Researcher: This site on a histidine phosphatase family protein from a Phycisphaerae bacterium mixes small and greasy helical side chains with charges of both signs. A minibinder has to cover the former without stranding the latter.

The target sequence is MANLILIKHATPVKDPERPSHEWELSDIGRAQAIALGKNLEAAGLAFDIVFTSNEPKATETGQIIAAESDRPMKVVDDLHEHDRSNVPVMPTREFISSVAQFFREQDRLVLGRETARDAKVRIARAIEKLIRDNVDKNIAVVTHGTVLSLFASDFLDEDPFQLWRRMGLPSYIAMDWEKRDVIRVVDRI

The starting 92-residue binder is SDEEEERRRRKYRRYAEEIQRKYKDPRERRVLLLSLAILYAAGVSAEEARKFLDRLRGRGVSDREYEDAERNGYHVDPNGDFPFIFVNPVAE

Predicted structure:
Amino acid sequence: MANLILIKHATPVKDPERPSHEWELSDIGRAQAIALGKNLEAAGLAFDIVFTSNEPKATETGQIIAAESDRPMKVVDDLHEHDRSNVPVMPTREFISSVAQFFREQDRLVLGRETARDAKVRIARAIEKLIRDNVDKNIAVVTHGTVLSLFASDFLDEDPFQLWRRMGLPSYIAMDWEKRDVIRVVDRI
Amino acid sequence: SDEEEERRRRKYRRYAEEIQRKYKDPRERRVLLLSLAILYAAGVSAEEARKFLDRLRGRGVSDREYEDAERNGYHVDPNGDFPFIFVNPVAE
């Protein structure tokens, strides 16, 4: 029975001099990642290996939980967040409204450089490849809020925008992938 | 054992006092104390908490980082013995 643990990274330092995909974990984020690893252990959620997106906040989150459990970690392609590299800074209310439209109109390019459909296809392919390549292993995957919500909402029978809103930094969804059953959701640590 | 937990609690109290003495910026202190509270609630040993504190990056922190962490269920009881007492409401 193979566990799939989908993890949203912990709190980064928001550095206005750098693009968001370069942001590193804050000191609180490092504490949160340690607490995340303890939560997984207390819940009996085993993993044999941690895979992470190449964005530092996700890599660092994965490094901490892997080290706590004495497990290997690997950075892999296509686990990165929804590409919003062309989106200017905007007020929070306007950003949230844009994200709501993005989840609602999944086949239209309404925000960023990827449609929701294309981002969902990308993250699903990446996760499913990891599962195929790691038969009989429990795997943890450290990724980001938007792509995690696009992928996981189908298995929770939940609106992806509402899932996106409730999943905090960090958070996780544990699944029995063989049965497509959600075992546990922790929307904040 | 109760003795081990009391010893762990006393060490965390000393760590909190160290933070309050060493960091003069109220925002930095608040974020670091919240970080310590997160570790305490998670059951992290006093030894591992010491290692965390020895590896602080000293990064600037904002009220938003503090508020985001509090929205995740960590908070300080202003009337507690330890500089803060907290509960993670999503532990189950």

Modeller: All the structures and binding changes here are computed predictions, not measurements.

Researcher: Take A to N at position 69, N to W at 72 and V to W at 90. In binder helix 4, A69 grazes target I28 and Q32, while N72 meets target R188 and hydrogen-bonds to the target's L169 backbone. V90 has no steady partner.

Modeller: Predicted binding is about unchanged. W72 lies against target I28, while N69 and W90 find no lasting contact. New packing may offset the lost contacts.

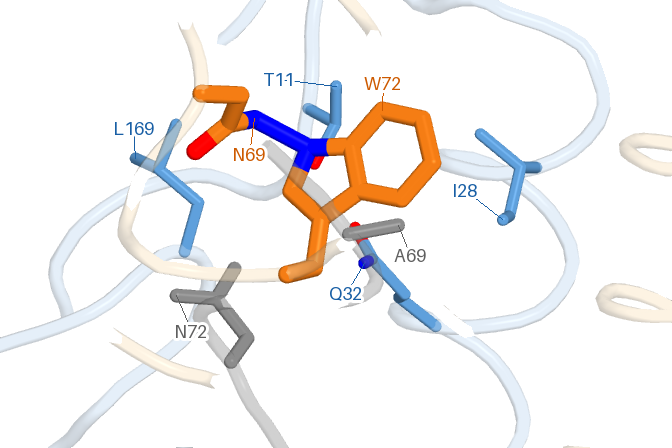
Edits at 69 and 72 near target I28, Q32 and L169, with old side chains gray, new ones orange and target residues blue. Throughout, dashed lines are the polar contacts of just the one model drawn; the discussion ignores those that don't recur across predictions.

Researcher: What about I to R at position 38, R to W at 55 and E to Q at 92? Binder I38 rests on target A31 and Q32, R55 is near target R30, and E92 is free.

Modeller: This variant comes out far behind in the prediction, with no reliable placement. Burying a charge at 38 is a plausible cause, though not isolated.

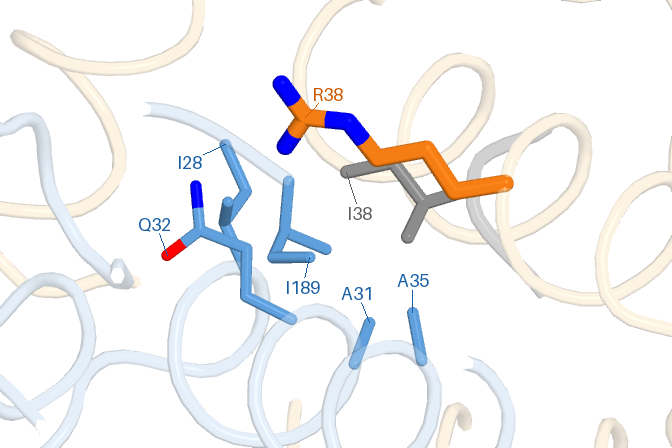
I to R at 38, overlaid on the earlier pose near target A31 and Q32.

Researcher: Suppose the same edits at 55 and 92 come with E to V at position 65, where the glutamate touches target T11?

Modeller: They are predicted to weaken binding. The binder shifts, putting W55 on target R30 and V65 on target I28, and its N72 leaves target R188. That a pose survives adds to the suspicion of arginine at 38.

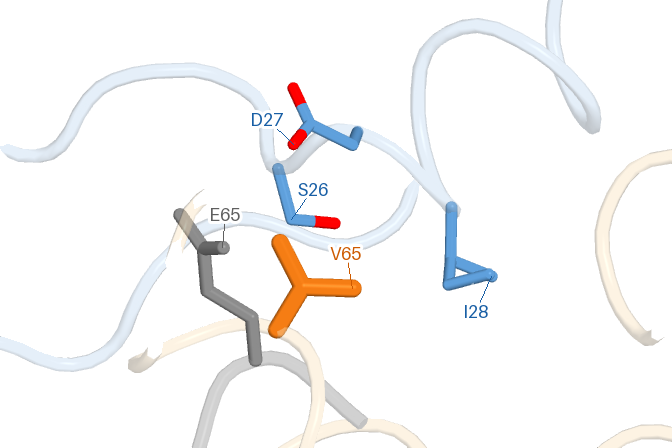
E to V at 65, near target S26, D27 and I28.

Researcher: And L to I at position 34, in binder helix 2, which brushes target I28?

Modeller: The prediction stays roughly level, and the working design stands. Isoleucine brushes the same residue, so this light contact seems to accept either shape.

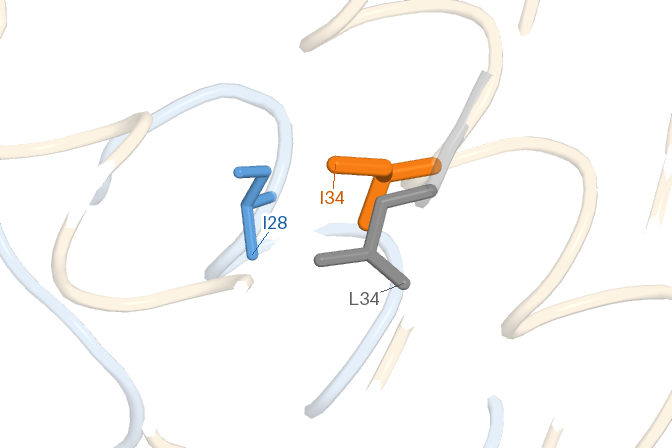
L to I at 34, beside target I28.

Researcher: How does L to D at position 56 fare? That loop leucine leans on target D27.

Modeller: It is predicted to destabilize the complex. D56 keeps no steady contact, probably because it is shorter and its charge repels target D27.

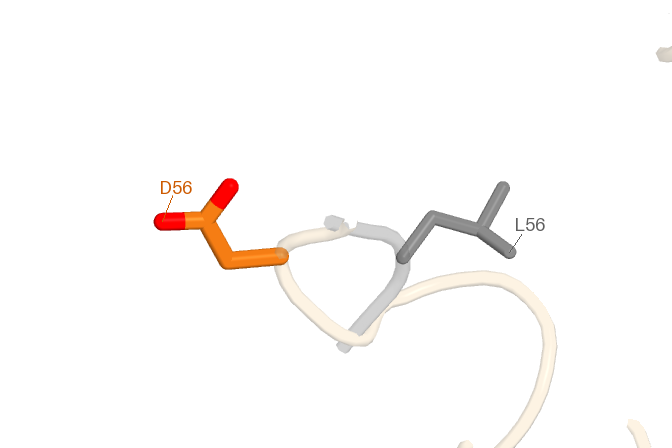
L to D at 56, with no target residue close enough to draw.

Researcher: Consider L to R at position 39, where helix 2 sits against target A31 and I34.

Modeller: Binding is predicted to weaken sharply, and no convincing pose emerges. This nonpolar patch likely offers nothing to compensate a buried charge.

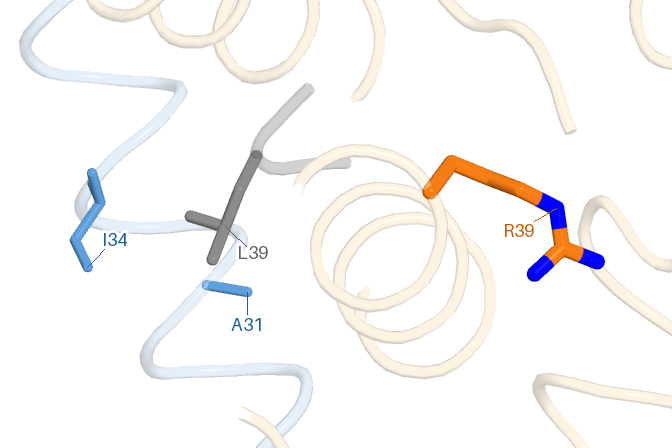
L to R at 39, overlaid on the earlier pose near target A31 and I34.

Researcher: What of N to V at position 88, a loop residue with no steady target contact?

Modeller: It falls far behind in the prediction, without a dependable pose. The contacts don't explain why; the asparagine may support the binder's own shape.

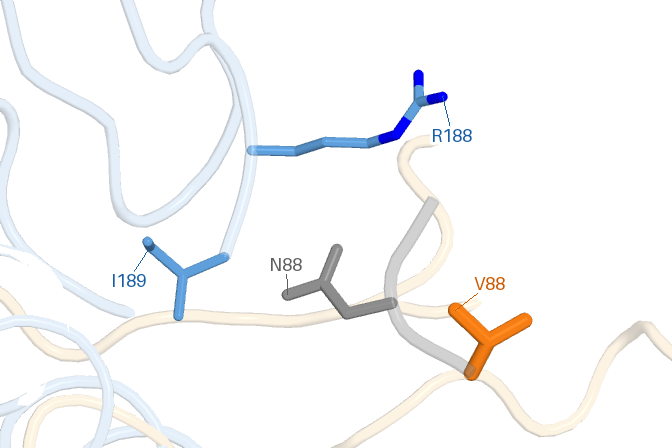
N to V at 88, overlaid on the earlier pose near target R188 and I189.

Researcher: Now take L to E at position 39, V to I at 44 and R to K at 59. Binder L39 covers target A31 and I34, V44 touches target I34 and K38, and R59 forms a salt bridge with target E24.

Modeller: Together they are predicted to destabilize the complex severely, leaving its arrangement uncertain. Another charge at 39 fits the arginine result, but the other edits may contribute.

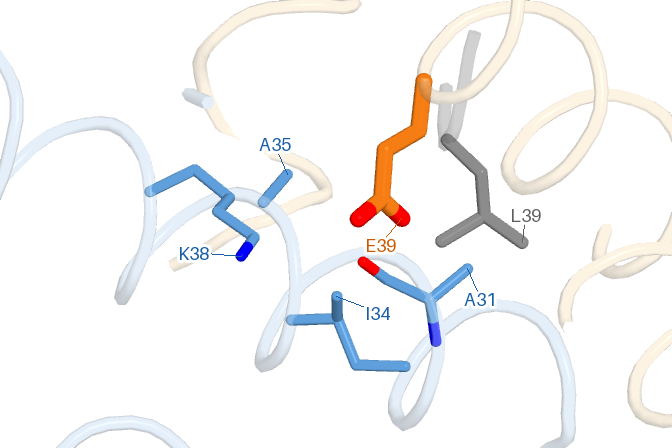
L to E at 39, overlaid on the earlier pose near target A31 and I34.

Researcher: What happens with L to S at position 32, R to H at 59 and Y to H at 74? Binder L32 has no steady partner, R59 pairs with target E24, and Y74, on a strand, rests on target I189.

Modeller: This variant comes out ahead in the prediction and becomes the working design. S32 stays off the target, H59 grazes target D27, and H74 only skims target I189. Binder S35 gains hydrogen bonds to the backbone of target D27 and I28. The helix may seat differently, but no single edit can take credit.

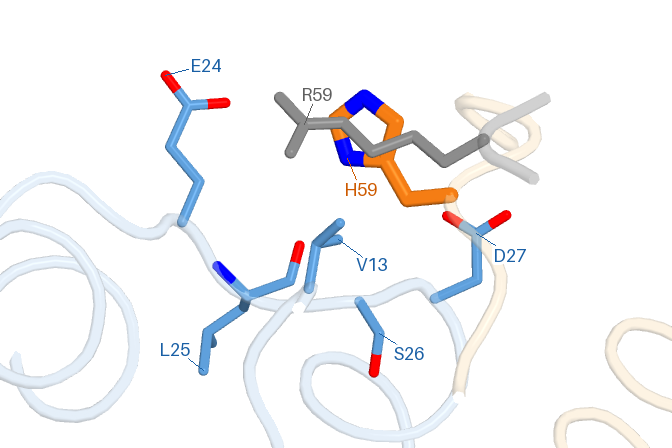
R to H at 59, near target V13, E24 and D27.

Researcher: From there, take A to D at position 42, E to F at 48 and L to Y at 56. Binder A42 nestles against target A35 and K38, E48 forms a salt bridge with that lysine near target E68, and L56 touches target D27.

Modeller: The predicted weakening of binding is large, with no trustworthy pose. Crowding at 42, the lost charge pair and extra bulk at 56 could each matter.

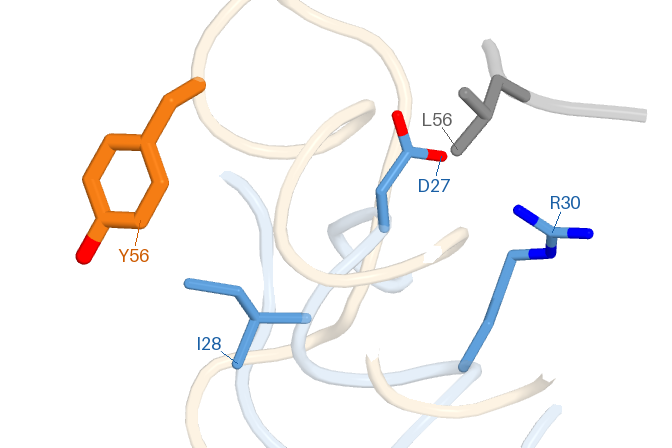
L to Y at 56, overlaid on the earlier pose near target D27, I28 and R30.

Researcher: How about L to R at position 34, L to K at 56 and R to Y at 57? The leucines touch target I28 and D27, respectively. Binder R57, though near target R30, pairs with target E60 and hydrogen-bonds through its backbone to target D27.

Modeller: The prediction puts this far behind. The binder moves, R34 still reaches target I28, and K56 and Y57 lose their hold. Hydrogen bonds from binder S35 and R55 also go. Losing the loop's grip, including its salt bridge, is a likely cause.

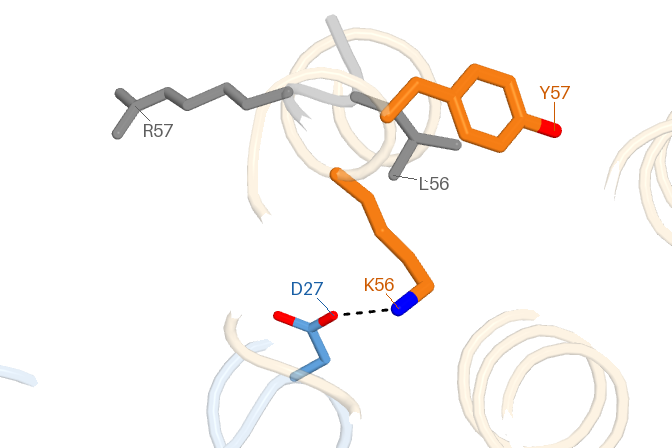
L to K at 56 and R to Y at 57, near target D27.

Researcher: And E to A at position 65? In this working design, the glutamate lies against target K14.

Modeller: That alone is predicted to destabilize the complex greatly. The pose shifts, A65 just reaches target D27, and the same hydrogen bonds disappear. The valine-containing variant also shifted, so a long acidic side chain may help position helix 4.

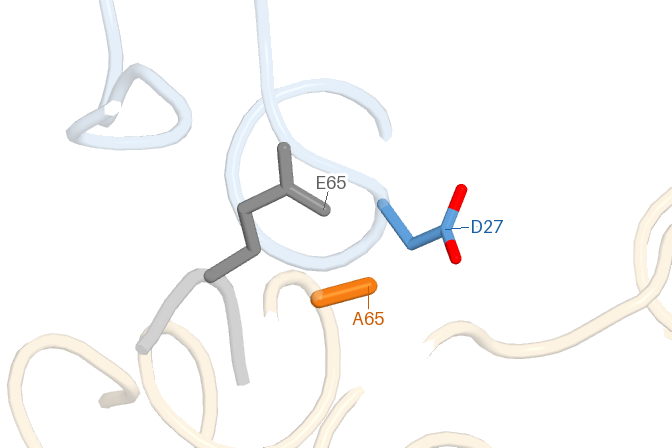
E to A at 65, near target D27.

Researcher: Consider L to I at position 39, V to I at 44 and G to S at 58. Binder L39 contacts target A31 and I34, V44 meets target K38, and the G58 backbone hydrogen-bonds to target D27.

Modeller: Mild as they look, they are predicted to weaken binding greatly, and no clear pose forms. Shape may matter at 39 and 44, or the loop may need glycine's flexibility.

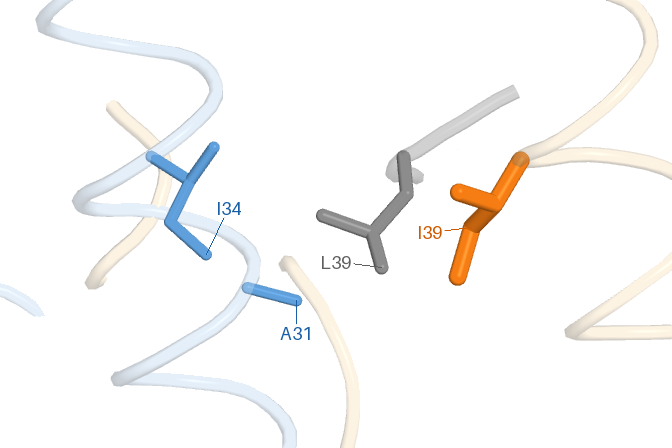
L to I at 39, overlaid on the earlier pose near target A31 and I34.

Researcher: What about S to T at position 35, I to M at 38 and G to A at 60? Binder S35 bonds to the backbone of target D27 and I28, I38 lies on target A31 and Q32, and G60 has no steady contact.

Modeller: This variant lands far behind in the prediction, with no credible placement. The edits might crowd the helices or stiffen the loop, but their effects can't be separated.

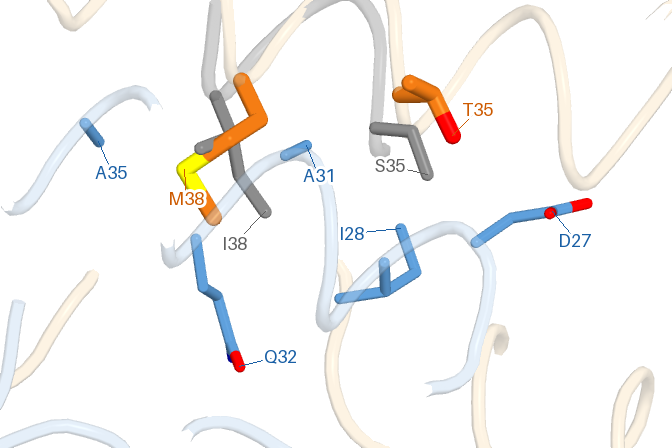
S to T at 35 and I to M at 38, near target D27, I28, A31 and Q32.

Researcher: Take N to G at position 72. The asparagine now rests on target R188 and I189 and hydrogen-bonds to the latter's backbone.

Modeller: The complex is predicted to be much less stable, with no settled pose. Glycine removes the contacting side chain and may loosen the helix. Since the tryptophan-containing variant held level, having a side chain may matter more than that particular bond.

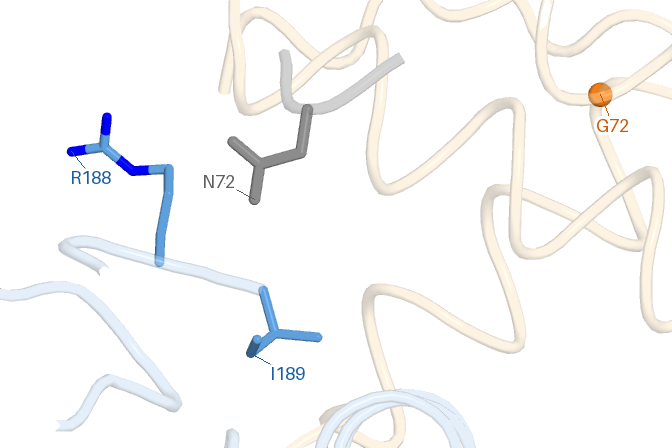
N to G at 72, overlaid on the earlier pose near target R188 and I189.

Researcher: And H to Y at position 74, where histidine skims target I189?

Modeller: Restoring tyrosine is predicted to strengthen binding, so it is carried forward. Its larger ring rests on target I189 again, probably covering that greasy side chain better. Binder S35 loses its hydrogen bonds, so they appear dispensable.

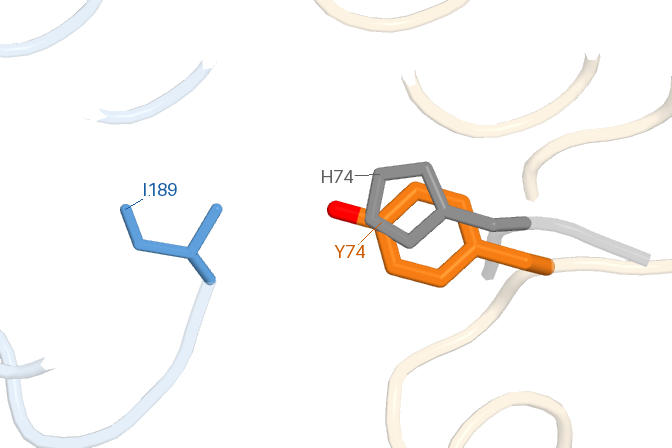
H to Y at 74, beside target I189.

Researcher: Which design is best overall?

Modeller: This one, which comes out ahead of the start in the prediction and has a confidently modelled interface. It differs only by L to S at position 32 and R to H at 59, whose separate contributions are unknown.

Its sequence is SDEEEERRRRKYRRYAEEIQRKYKDPRERRVSLLSLAILYAAGVSAEEARKFLDRLRGHGVSDREYEDAERNGYHVDPNGDFPFIFVNPVAE

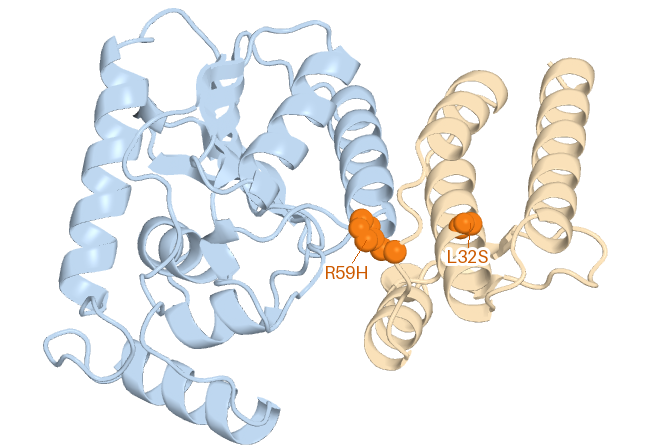
The whole complex, with the target pale blue, the binder pale orange and side chains that differ from the start as orange spheres.

Researcher: So what does this target want?

Modeller: The predictions favor a nonpolar face along its helix: binder V31 and L34 on target I28, binder I38, L39 and F52 around target A31, and small A42 against target A35. Binder V44 and acidic E48 meet target K38.

Around target D27, they favor leucine at binder position 56 and backbone hydrogen bonds from R57, G58 and H59, with R57 also pairing with target E60. The salt bridge to target E24 is not required. At the target's C-terminus, they favor binder N72 against R188 and tyrosine over histidine at 74 against I189.

They disfavor charge at binder position 39 and probably 38, aspartate at 56, alanine at 65, glycine at 72, and valine at 88, even though N88 makes no steady contact with the target.